Student: What surface does the binder cover? The target is a putative bacterial 3-methyladenine DNA glycosylase: MKEDLIDKIFFAQDTLSVARKLLGMKLQYNGCEGIIVETEAYRDDAASHAVTKPNKGAMLRETHGCIYIFLIYGMYHCLNFTTEEDGVGAVLIRAVQPILGLKAMKKRRQTNSIKNLTNGPGKLFQAFKFNPGVHGEQVGRSVFLQRYLKQSRFEISTSSRIGISRAVDLQWRFFIKGNEFVSK

The starting design is a 67-residue minibinder: QFISFRALKKSPELRELFVESIQLQNQIVDLKESSDDDDKDAKKEIKKLKKEMKKVNKEMEKVAKKQ

Co-folded model of the target and the binder:
């Protein structure tokens, strides 16, 4: 049903709410599907470039519900969705449980371990083989999100974000408690 | 290493490097998809592409800082 598909309007809300609500949704791209099991929120905090730049806020005003790719540690391309209508925000997809396209993912990742296909942001980016053309595109054109697992079926845990040196006390990492596909 | 949407729109050079970085990663992924773990020629090419991608990523960071 089209009503289960997520469009840009869903992302016009608080970044923390989006980060939590994305858990359990199905991410689909390029014949691959995975259940989102781990997210991180970035907003107007010290770990976000939007806080430290003179043009903060203006850059993100018209971009909610868009795919944003960034590079971490000079090596890993990572998938994000922009959030909030009147502020700055993004949600990083850190891990998914793979459910479709496993043959291709195993070859792309050169592993037979299903647990290790997509349990990290760089890993899932490689496994799905995201093209550069998706950067800046709205959700629902080539990258699809769909309601899938009801949130009553799992418990959400929180922690500090991984790999940051600023705002380290913020509990803006969200994951499905006990899920083996969460990044380690 | 945040590269803003605005920076990419304003700089054809930065946009080209951004696209190249992801294309290099996808070339590596293609080689992994089409080869076995013991394919020595594929491993050599993957290593070469990783080095090239690191160079592109460094250049992209330099260009972005000039903003």
């Amino acid at each position: 049903m089209k009503e289960d598909l997520i469009d840009k309007i869903f992302f016009a809300q608080d970044t923390l709410s989006v980060a939590r609500k994305l858990l359990g949704m199905k991410l689909q791209y390029n014949g691959c599907e995975g259940i989102i099991v781990e997210t991180e929120a970035y907003r107007d905090d010290a770990a976000s470039h939007a806080v430290t730049k003179p043009n903060k806020g203006a850059m993100l005003r018209e971009t909610h519900g868009c795919i944003y790719i960034f590079l971490i540690y000079g090596m890993y391309h990572c998938l994000n969705f922009t959030t909030e209508e009147d502020g700055v925000g993004a949600v990083l997809i850190r891990a998914v449980q793979p459910i479709l396209g496993l043959k291709a993912m195993k070859k792309r990742r050169q592993t037979n371990s299903i647990k290790n296909l997509t349990n990290g942001p760089g890993k899932l980016f490689q496994a799905f083989k995201f093209n550069p053309g998706v950067h800046g595109e709205q959700v629902g054109r080539s990258v699809f999100l769909q309601r899938y697992l009801k949130q009553s079926r799992f418990e959400i845990s929180t922690s500090s974000r991984i790999g940051i040196s600023r705002a380290v006390d913020l509990q803006w990492r969200f994951f499905i408690k006990g899920n083996e596909f969460v990044s380690k | 290493q945040f590269i803003s949407f605005r920076a990419l729109k304003k700089s054809p050079e930065l946009r080209e490097l951004f696209v190249e970085s992801i294309q290099l990663q996808n070339q590596i992924v293609d080689l992994k998809e089409s080869s076995d773990d013991d394919d020595k020629d594929a491993k050599k090419e993957i290593k070469k592409l990783k080095k090239e991608m690191k160079k592109v990523n460094k250049e992209m960071e330099k260009v972005a800082k000039k903003q």

Tutor: It covers the target's strands around Tyr68 and His77, extending past Pro132 to Lys129 and Arg108. The binder's second helix supplies much of the contact. Nothing here comes from an assay; all structures and effects on binding are a model's predictions. Each variant is compared with its parent, the best design so far.

Student: Does V19L reduce binding to the target?

Tutor: Yes, it is predicted to. Val19, in the second helix, rests on the target's Pro132, which leucine only grazes. The binder's Asn26 also loses its hydrogen bond to Asn131, so the longer side chain may disturb the fit nearby. Valine stays.

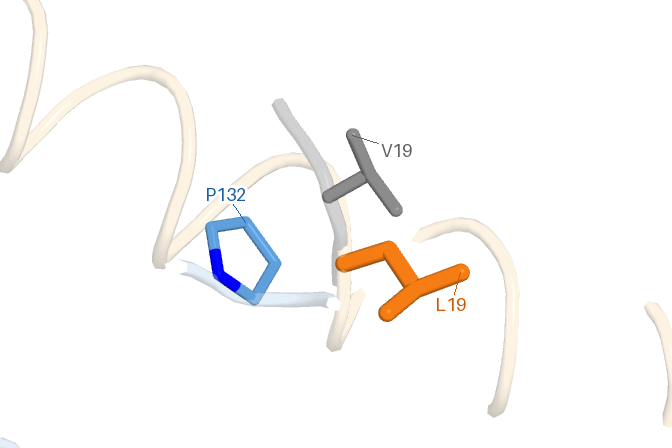
V19L beside the target's Pro132, with the old side chain gray, the new one orange and target residues blue. Dashes in these pictures mark polar contacts in a single prediction; the text counts only contacts that most of the models share.

Student: Does F18L make this a better binder?

Tutor: Yes, by prediction it does. Both side chains lie against the target's Ile69 and His135, but the pose shifts, and the binder's Phe2 and Phe5 shed some contacts. Perhaps the smaller leucine lets the second helix settle better, though the contacts don't establish that. This becomes the parent.

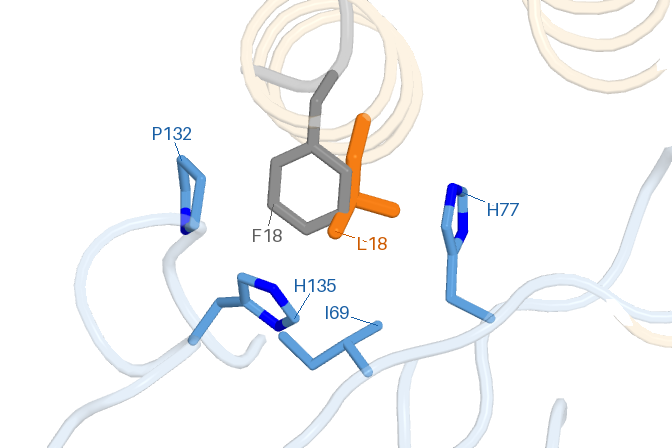
F18L with the target's Ile69, His77, Pro132 and His135.

Student: What is the expected affinity change for the E33L variant?

Tutor: A large predicted decrease. Glu33, late in the second helix, forms a salt bridge with the target's Arg108 and touches Lys107. Leucine keeps only the Lys107 contact. This positive patch probably wants a negative partner, and glutamate is retained.

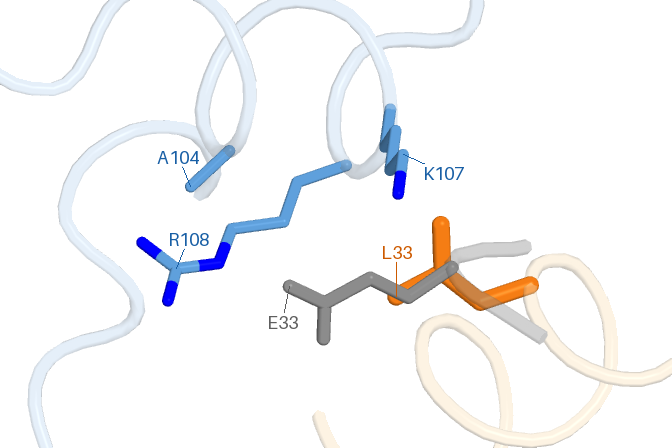
E33L with the target's Ala104, Lys107 and Arg108.

Student: Is it correct to say that the K32R variant outperforms the parent?

Tutor: Correct, in the prediction it does. Lys32, next along that helix, simply leans on the target's Gln110. Arginine's guanidinium group offers more hydrogen-bond donors, and the new residue bonds to Gln110 and the backbone of Arg108, which may explain the gain. It is carried forward.

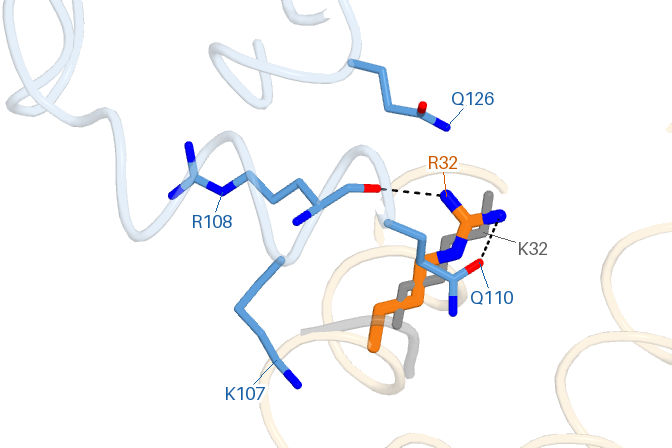
K32R with the target's Lys107, Arg108, Gln110 and Gln126.

Student: Would the variant with K9R and V29L bind more weakly than the parent, or more strongly?

Tutor: More strongly, the model suggests. In the first helix, Arg9 keeps lysine's hydrogen bond to the target's Gly87 backbone but loses its contact with Tyr68. In the second, Leu29 keeps valine's packing against Arg108 and Lys129 and also reaches Gln126. That extra reach could help, but neither substitution is isolated. Both join the parent.

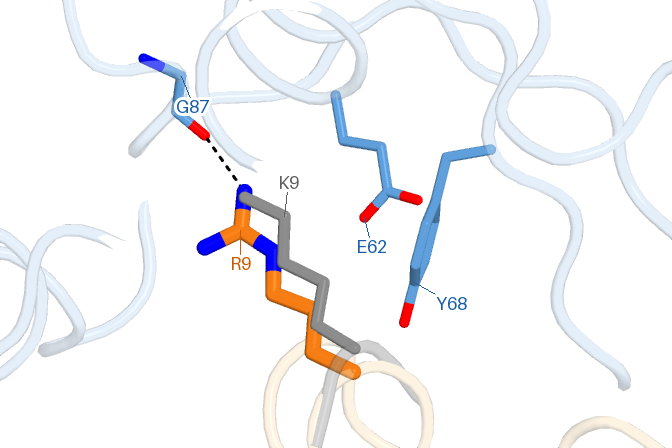
K9R with the target's Glu62, Tyr68 and Gly87.

Student: Does I3A reduce binding?

Tutor: No, predicted binding holds. Ile3, in the binder's opening loop, makes a backbone-to-backbone hydrogen bond with the target's Leu71. Alanine has no lasting contact, while the binder's Arg6 picks up Ala47. This end seems able to rearrange at little cost. The parent stands.

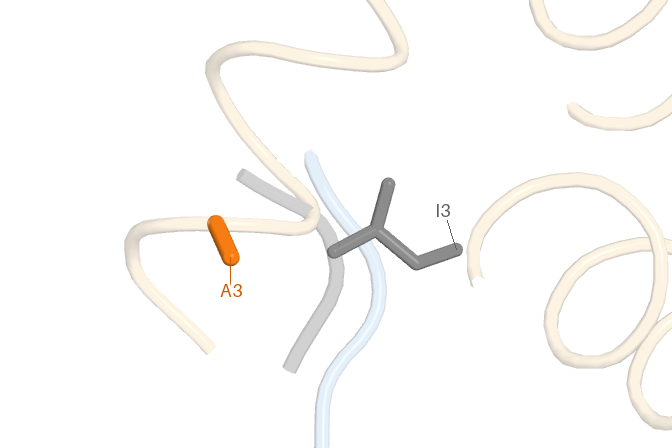
I3A, with the old binder laid onto the new pose and no target residue near enough to draw.

Student: Does I22E make this a better binder?

Tutor: No, a far worse one by prediction. Ile22, midway along the second helix, nestles among the target's Ile69, His77, Phe125 and Pro132. With glutamate, the model cannot place the binder reliably. Burying a charge in this largely nonpolar site is probably too costly, so isoleucine remains.

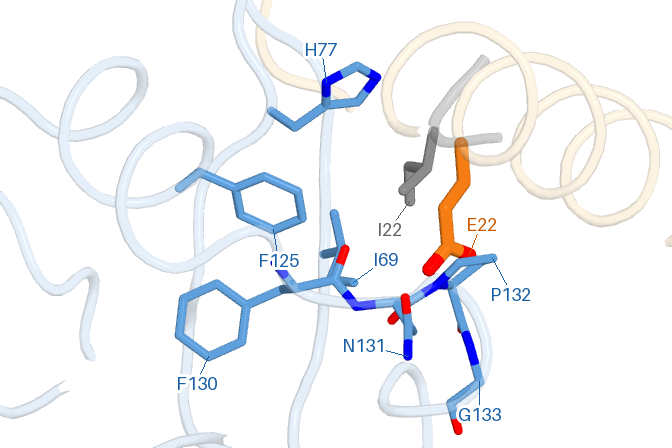
I22E laid onto the parent's pose, with target residues including Ile69, His77, Phe125 and Pro132.

Student: What affinity change is expected for E61M?

Tutor: None to speak of is predicted. Glu61, in the third helix, hydrogen-bonds to the target's Gly74 backbone, whereas methionine finds no consistent partner. The bond apparently adds little, and the parent is unchanged.

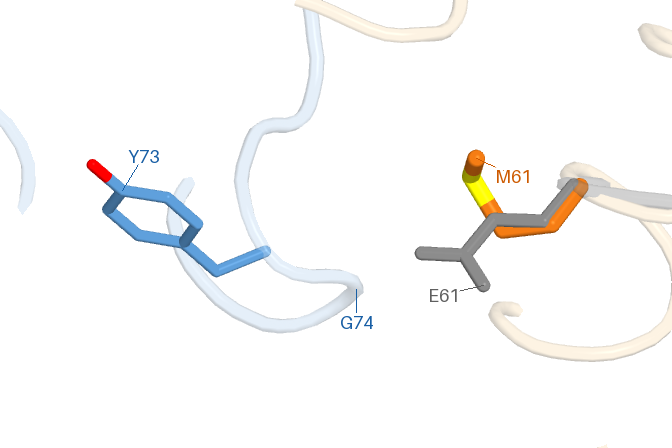
E61M near the target's Tyr73 and Gly74.

Student: Is it correct that the L29F variant outperforms the parent?

Tutor: Incorrect; it is predicted to fall far short. Phenylalanine touches the same target residues as leucine: Arg108, Gln126 and Lys129. However, the binder's Gln25, a helical turn away, stops packing against His77 and Gln126. The bulky ring may prop the helix out of place. Leucine stays.

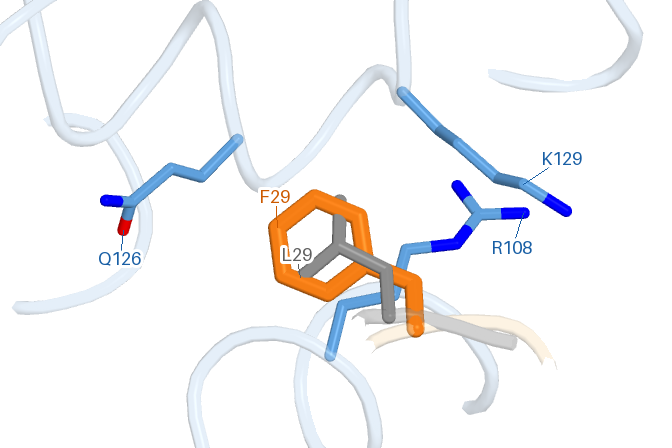
L29F among the target's Arg108, Gln126 and Lys129.

Student: Would the E61K variant bind more weakly or more strongly?

Tutor: Probably neither; the predictions are roughly equal. Like methionine, lysine gives up the bond to the target's Gly74 without a steady replacement. Even reversing the charge seems to matter little here. The parent keeps glutamate.

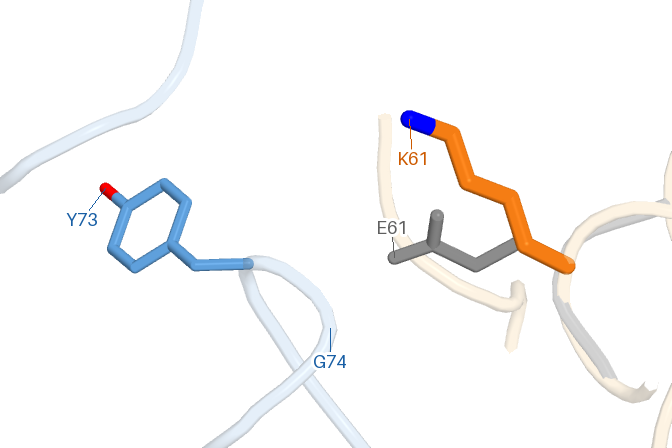
E61K near the target's Tyr73 and Gly74.

Student: Does going back with R32K reduce binding?

Tutor: No, binding holds in the model. Lysine still touches the target's Gln110 but loses arginine's hydrogen bonds to it and to the Arg108 backbone. Arginine's earlier advantage may depend on its surroundings, since the parent has since acquired Arg9 and Leu29; the contacts don't settle it. Arg32 remains.

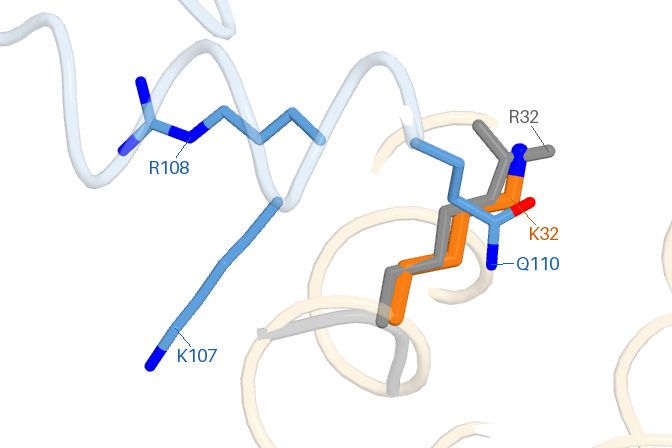
R32K with the target's Lys107, Arg108 and Gln110.

Student: Does Q25H make this a better binder?

Tutor: No, it is predicted to be no different. Gln25, in the second helix, hydrogen-bonds to the target's His77 and packs against it and Gln126. Histidine bonds to Gln126 instead and adds contact with Phe125, while the binder's Asn26 loses its bond to Asn131. Gains and losses plausibly cancel, and glutamine stays.

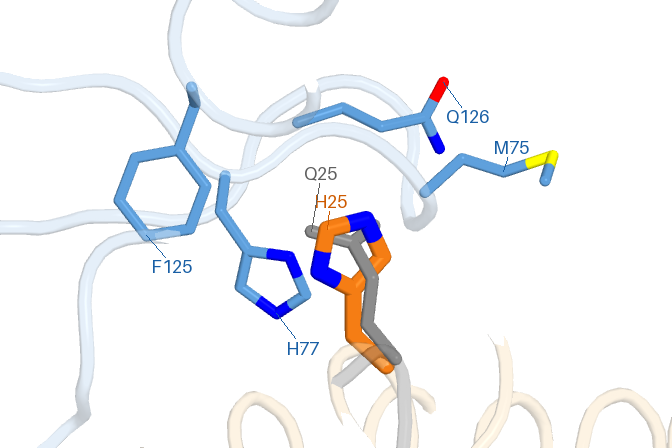
Q25H with the target's Met75, His77, Phe125 and Gln126.

Student: What affinity change is expected for L29T together with E33W?

Tutor: A large predicted decrease, with no trustworthy pose. Threonine is shorter and more polar than the leucine lying against the target's Arg108, Gln126 and Lys129. Tryptophan cannot make glutamate's salt bridges, which in this parent involve both Arg108 and Lys129. That fits the E33L result, but the blame can't be divided, and neither is kept.

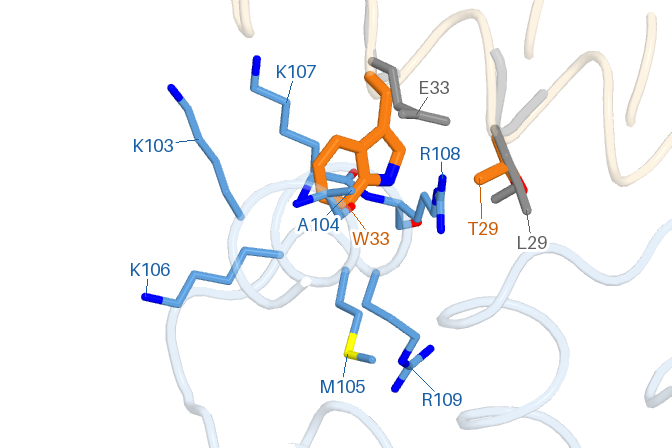
E33W, from the variant with L29T, laid onto the parent's pose near the target's Ala104, Lys107 and Arg108.

Student: Is it correct that the R9H variant outperforms the parent?

Tutor: Incorrect; predicted performance is on par. Histidine trades arginine's hydrogen bond to the target's Gly87 backbone for packing against Met59 and Leu60. Either arrangement seems to serve, so Arg9 stays.

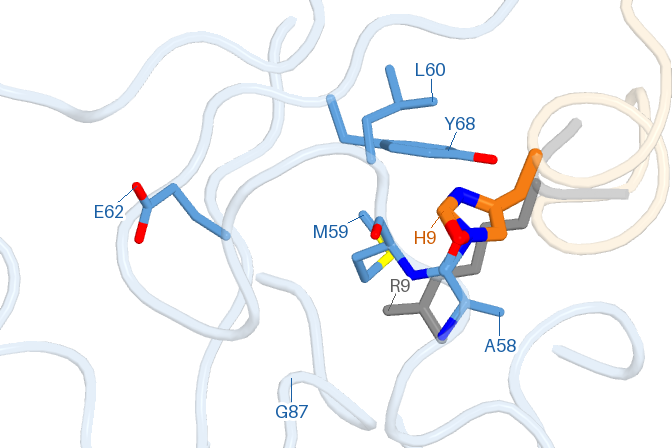
R9H with target residues including Met59, Leu60 and Gly87.

Student: Would the variant with F5M and I22V bind more weakly or more strongly?

Tutor: Probably neither, according to the model. In the first helix, Met5 covers the target's Tyr68, Phe70 and Ala90, as phenylalanine does. Val22 keeps His77, Phe125 and Pro132 but no longer reaches Ile69, and the bond from the binder's Asn26 to Asn131 disappears. Both replacements are nonpolar, which may be why the pair is tolerated. Neither is adopted.

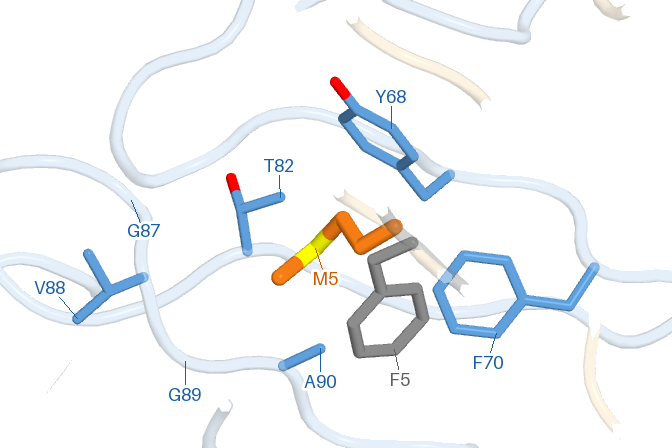
F5M with target residues including Tyr68, Phe70 and Ala90.

Student: Does going back with L18F reduce binding?

Tutor: Yes, a reduction is predicted. Phenylalanine still meets the target's Ile69 and His135, but the binder's Gln25 loses its hydrogen bond and packing with His77, and its Leu8 leaves Phe70. As with F18L, leucine comes out ahead, probably because the ring hinders the seating of other residues. Leu18 stays.

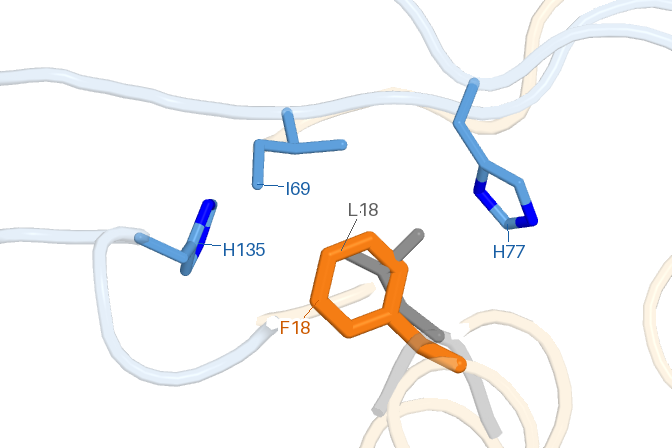
L18F with the target's Ile69, His77 and His135.

Student: Which design is best overall?

Tutor: The one carrying K9R, F18L, V29L and K32R, which has a confidently modelled interface and is predicted to bind far better than the start: QFISFRALRKSPELRELLVESIQLQNQILDLRESSDDDDKDAKKEIKKLKKEMKKVNKEMEKVAKKQ

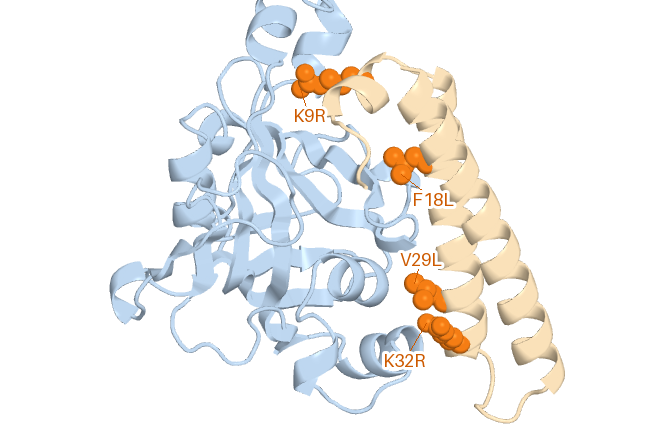
The final complex, with the target pale blue, the binder pale orange and side chains that differ from the start as orange spheres.

Student: What does this target want from a binder?

Tutor: The predictions favor a closely fitted second helix. That means leucine at 18 against the target's Ile69 and His135, valine at 19 on Pro132, and a nonpolar residue such as isoleucine at 22 beside Phe125. Further along, they favor leucine at 29 and glutamate at 33, facing the target's Arg108 and Lys129. Arginine at 32 can hydrogen-bond to Gln110, though lysine does about as well in the final setting.

Binder positions 3, 9, 25 and 61 accept the alternatives tried, and methionine at 5 is tolerated alongside valine at 22. The predictions argue against extra bulk at 18 or 19, and most sharply against phenylalanine at 29, a negative charge at 22, or a nonpolar replacement for the glutamate at 33.